Designing a minibinder for a bacterial SWIM zinc finger family protein

The target, a bacterial SWIM zinc finger family protein: MEVWQKKYLVSPYLLSLNEAQVIQLDQEGADGQGWEFYSNGHIMKAAVFRNQISGKVADGSHFHFVRIRAEEQEIMASCTCNQEGYLCKHIVALLYSWIYDREEFLNVETSLQKLQELPKKELIAIIGRMIQYDPQNIDYFDNSFNDAFDDAINGF

The starting binder, 88 residues long: GRFVRVRLNNFDDEDDLERRAEVVKEAVKTHAERMVEELKQNNSARLRKHIKKFIAFLRREAAELDESQADLAEVFREKAEQLEEALR

Modelled complex:
Amino acid sequence: MEVWQKKYLVSPYLLSLNEAQVIQLDQEGADGQGWEFYSNGHIMKAAVFRNQISGKVADGSHFHFVRIRAEEQEIMASCTCNQEGYLCKHIVALLYSWIYDREEFLNVETSLQKLQELPKKELIAIIGRMIQYDPQNIDYFDNSFNDAFDDAINGF
Amino acid sequence: GRFVRVRLNNFDDEDDLERRAEVVKEAVKTHAERMVEELKQNNSARLRKHIKKFIAFLRREAAELDESQADLAEVFREKAEQLEEALR
């Protein structure tokens, strides 16, 4: 039996996030705008993978990709809006979505288990479409990028 | 990527307990008031669901806070009651 045998589909650090924490972060980092974006905006492609959530946040004619990793006493978050040094309203909106619409998040672990049922050629076709969308994804064919993937999940 | 690291406020954290409680009290008061106002403008099933979840959170946390944070617990109960009244 592998030592890393998974006990949780979703990390306790994500499950323990609560409304007061998110509300406080909104007021301190986004001047309450995260609630507005969550309430009126569209969070799409929301997904949870162990201790990380991700989603696509609409803002006018643009979409921003948000990733949040939960730790025991902190979160680490990024958004393609590139607002340096601040927890932007897009990140906070995804946190609200996690707090109130948790059941709507796609569980990546479950999705990966379903991929095991696909024929090899369908799996290759999926990978091909990912590379067609972003040619940099071919870099994952190199074993050294497996370490980069693990670092992104486990932190800096 | 560019990650922002943010410390979470665990209001049972031993460090600077009074300041943490005061920040949380103000945040909860402000958000509850905002939810009540939004309900008046758009009484949607979705907003009502969120308010019910927030009430449940406030009541659960008020029950778990110890006597050293009785003032915080009372704010949570007060806002839960105000939100519940607004749902009627």

The site includes the target's strand from E74 to C79, nearby loops, and helices bearing Q24, W35 and Y100. The binder presents a strand and two helices. Every structure and binding outcome here is computed, and none is measured. Each candidate alters the binder and is compared with the reference, the best design so far, which gives way only to something better.

In what direction, if any, would F3→Y + R34→I + F57→L move binding? F3 lies against the target's M76, A77, S78 and F156. R34 touches target W35 and hydrogen-bonds to G32's backbone, while F57 covers target N18, E19 and A20.

Prediction: Downward. Y3 keeps only M76 and F156, I34 loses the hydrogen bond, and L57 shifts to target Y100. Any of these could contribute.

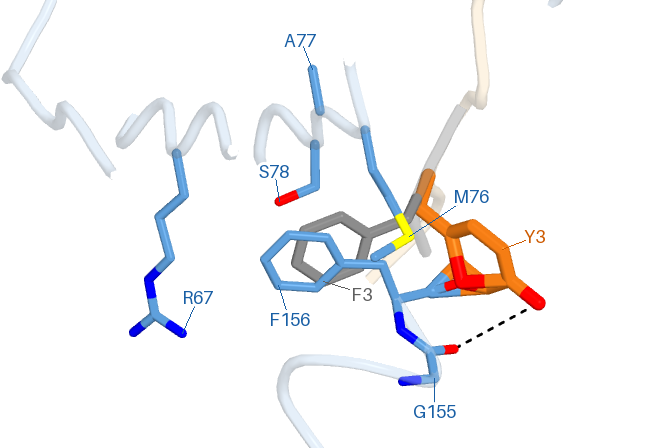
F3→Y near target M76, A77, S78 and F156, with the old side chain gray, the new one orange and target residues blue. These views use one predicted model apiece and draw its polar contacts as dashes; the text follows the consensus of the predictions, so the two can differ.

Does F57→Q, replacing the second helix's ring against target N18, E19 and A20, make the binder less or more avid?

Prediction: Far less avid. The model cannot place this binder with confidence, suggesting that a flexible, polar amide replaces the ring's broad surface poorly.

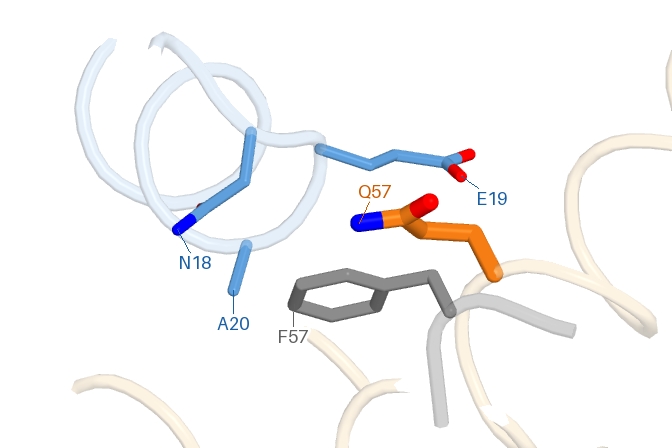
F57→Q beside target N18, E19 and A20.

With R5→L, would binding suffer? This strand arginine touches target E74 and M76 and forms a salt bridge with E74.

Prediction: No, it holds about steady. L5 keeps only a contact with E74, while binder V6 gains contacts with target L25 and I75. The salt bridge seems dispensable.

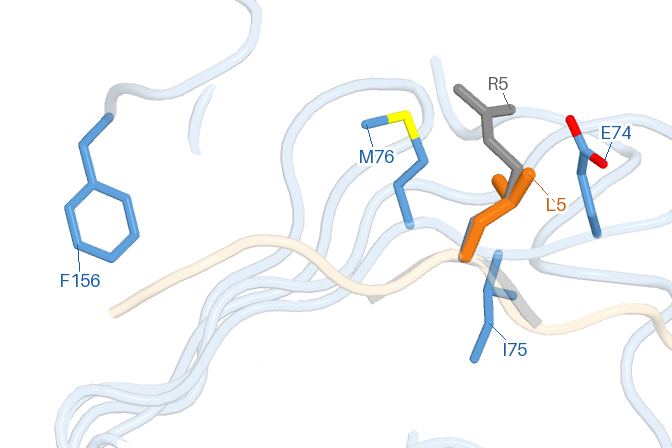
R5→L beside target E74 and M76.

Which way does H31→R take binding? H31, in the first helix, nestles against target I23, W35 and Y96.

Prediction: Steeply downward. R31 still reaches W35 and hydrogen-bonds to Y96, but loses I23, and the helix's contacts with target Q24 and Q27 rearrange. A long, charged side chain probably fits this largely hydrophobic spot badly.

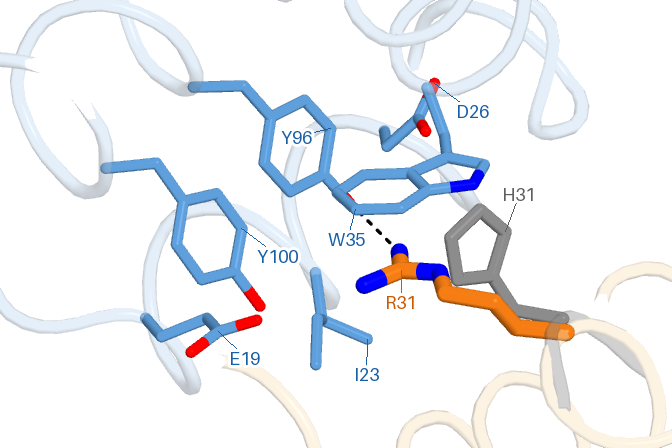
H31→R among target I23, W35 and Y96, with the old binder laid onto the new pose.

Is the K49→Y candidate less or more avid than the reference? K49, in the second helix, forms salt bridges with target D101 and E103.

Prediction: About equally avid. Y49 hydrogen-bonds to the backbone of target Y100, as binder K53 ceases to. Apparently these charge pairs can be traded away, so we keep the reference at no clear cost or gain.

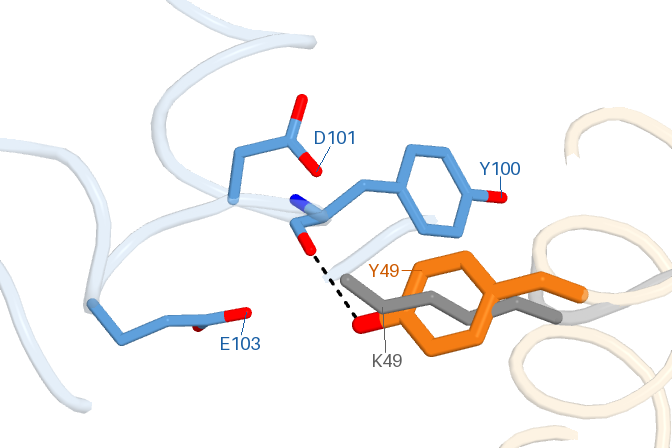
K49→Y near target Y100, D101 and E103.

Would R2→Q + V4→R + R34→Q hurt binding? R2 pairs with target E84. V4 touches target Y86 and bonds backbone to backbone with A77, and R34 meets target G32 and W35.

Prediction: Yes, binding suffers. R4 keeps the strand pairing and adds hydrogen bonds to the backbone of target Q83 and G85, but the E84, Y86 and G32 interactions go. The new bonds evidently fail to compensate, though no single substitution can be blamed.

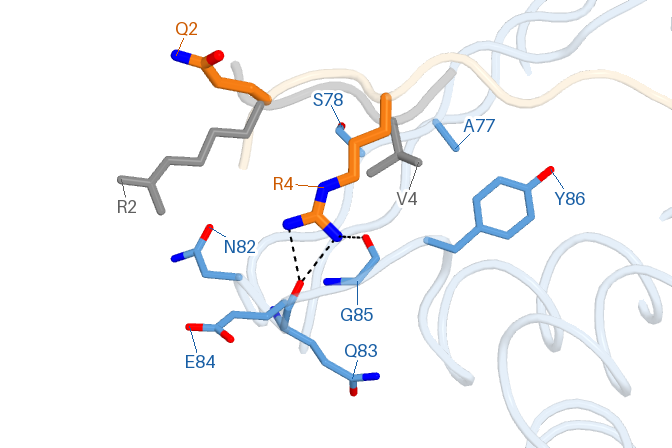
V4→R and R2→Q near target A77, Q83, E84, G85 and Y86.

Where does N9→Y + R46→H + K49→L send binding? N9, in a loop, hydrogen-bonds to target Q24. R46 bonds to the backbone of target Y38 and S39 and pairs with D101, while K49 pairs with D101 and E103.

Prediction: Far downward. Y9 touches Q24 without the hydrogen bond, and neither H46 nor L49 holds a lasting contact. Since K49 was replaceable alone, the other substitutions, or the combined loss of charge, may matter more.

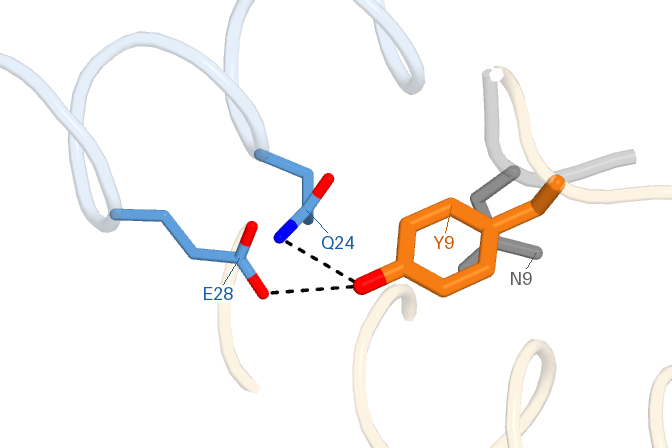
N9→Y beside target Q24 and E28.

Does E38→N + R46→Q + F57→Y bind less or more avidly? Binder E38 hydrogen-bonds to target W35, R46 engages target Y38, S39 and D101, and F57 covers target N18 to A20.

Prediction: Less avidly. N38 bonds to target W35 and E36, and Y57 retains the old ring's contacts, but Q46 only grazes S39. Losing the arginine's network is a plausible cause, though it is not isolated.

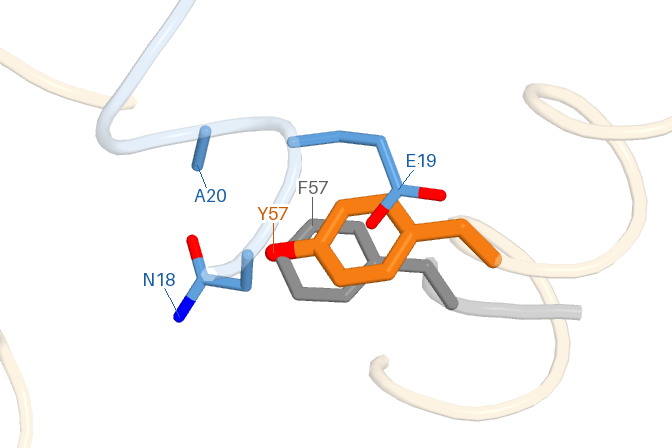
F57→Y beside target N18, E19 and A20.

If F57→H puts a different ring against target N18, E19 and A20, does binding suffer?

Prediction: Yes, severely. No reliable bound arrangement emerges. Histidine is smaller and more polar than phenylalanine, so aromatic character alone seems insufficient.

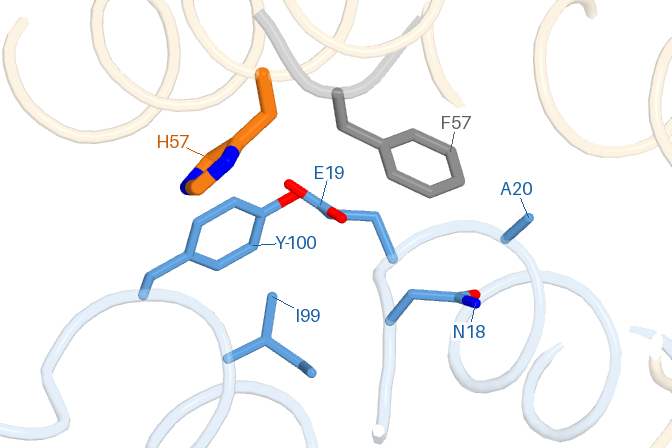
F57→H near target N18, E19, A20 and Y100.

How does F3→M move binding? This loop phenylalanine spans target M76, A77, S78 and F156.

Prediction: It stays about where it is. M3 touches only M76, which suggests that the ring's wider reach adds little.

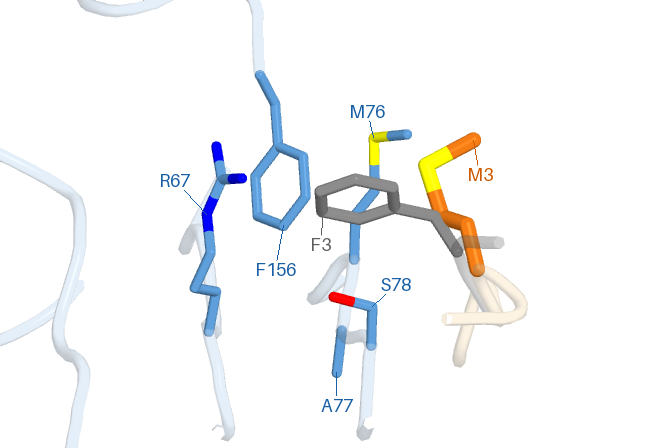
F3→M near target M76, A77, S78 and F156.

Is L8→H + E38→D + L47→Y less or more avid than the reference? L8, just past the strand, rests against target L17 and Q73 to I75, with a backbone bond to Q73. E38 bonds to target W35, which L47 only brushes.

Prediction: Far less avid. H8 adds bonds to the backbone of target E71 and E74 but loses L17. D38 has no persistent partner, while Y47 bonds to W35 and touches target S39. Lost hydrophobic contact at position 8 may be part of the cost.

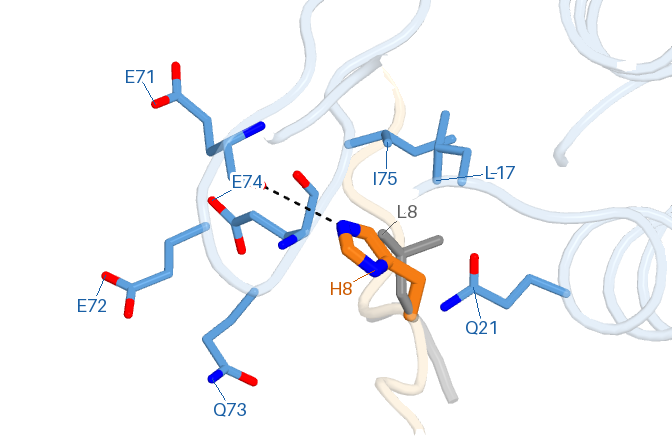
L8→H among target L17, E71, Q73, E74 and I75.

Would R7→W cost any binding? This strand arginine only skims target Q73 and E74.

Prediction: Yes, binding weakens. W7 skims the same residues, and binder A27 loses target Q24. The contacts offer no clear explanation.

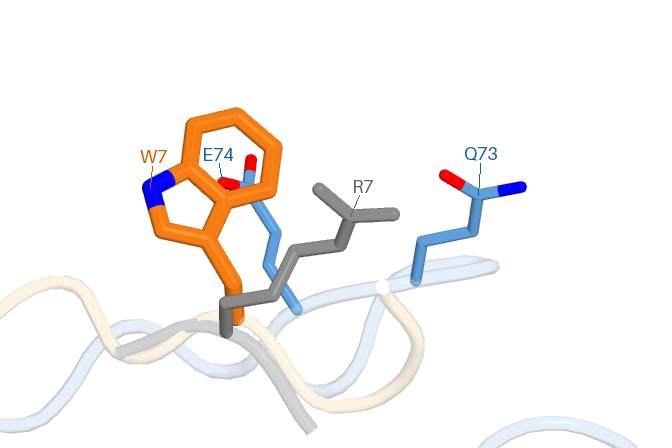
R7→W beside target Q73 and E74.

In what direction does V6→K + L8→N + V23→S move binding? V6 pairs with target I75's backbone and touches L87. L8 meets target L17 and Q73 to I75, and V23, in the first helix, touches target Q24.

Prediction: Downward. K6 gains target L25 and a salt bridge with E28, and S23 hydrogen-bonds to Q24. N8 bonds to target E72's backbone but loses L17, E74 and I75. Polar bonds may be a poor exchange for hydrophobic contact here, though the three effects cannot be separated.

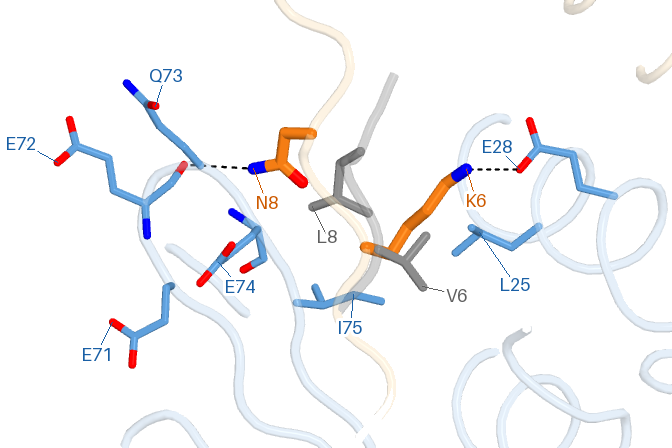
L8→N and V6→K near target L25, E28, E72, Q73 and I75.

Does H50→M bind less or more avidly? H50, in the second helix, sits among target W35, Y38 and Y100 and hydrogen-bonds to Y38.

Prediction: More avidly, and this becomes the reference. M50 keeps all three neighbours without the hydrogen bond, and binder R46 gains close contact with target S39. Flexible, nonpolar methionine probably suits this aromatic cluster better.

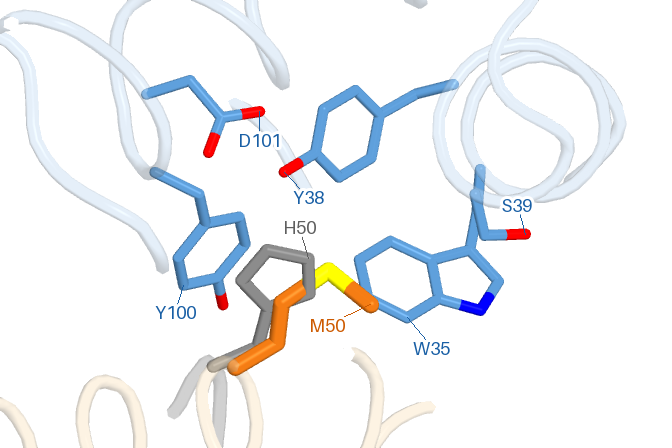
H50→M among target W35, Y38 and Y100.

With F3→I + V4→I + F11→Y, would binding suffer? In the current reference, F3 touches target M76, and V4 pairs with target A77 and touches L87. F11, in a loop, lightly meets target N18 and A20.

Prediction: No, it improves, and all three carry forward. I3 keeps M76, and I4 keeps the backbone pairing but loses L87. Y11 hydrogen-bonds to N18 and settles against A20, while binder N10 bonds to target Q21. The added hydroxyl may help, but no candidate tests it alone.

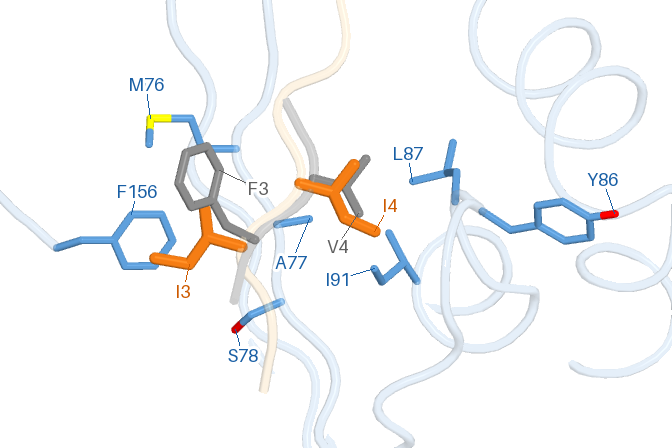
V4→I and F3→I near target M76, A77 and L87.

The best design overall carries F3→I + V4→I + F11→Y + H50→M. It is predicted to bind better than the start, with a confidently modelled interface.

Its sequence: GRIIRVRLNNYDDEDDLERRAEVVKEAVKTHAERMVEELKQNNSARLRKMIKKFIAFLRREAAELDESQADLAEVFREKAEQLEEALR

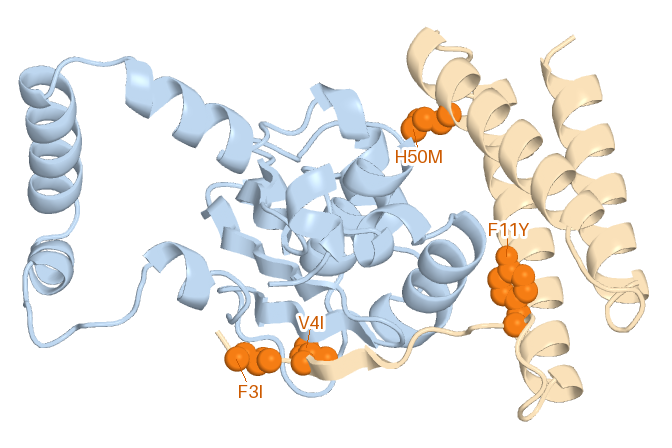
The whole final complex, target pale blue and binder pale orange, with side chains that differ from the start as orange spheres.

What, then, does this target want? The predictions favor a binder whose positions 4, 6 and 8 pair backbone to backbone with target A77, I75 and Q73. They favor phenylalanine at 57 over target N18 to A20, compact histidine at 31 against I23, W35 and Y96, and nonpolar methionine at 50 among W35, Y38 and Y100.

Less certainly, because the evidence comes from combined substitutions, they favor leucine at binder position 8, tyrosine at 11 and arginines at 34 and 46. Positions 3, 5 and 49 look tolerant. The predictions argue against glutamine or histidine at 57, arginine at 31 and tryptophan at 7, and against giving up hydrophobic contact merely to add hydrogen bonds.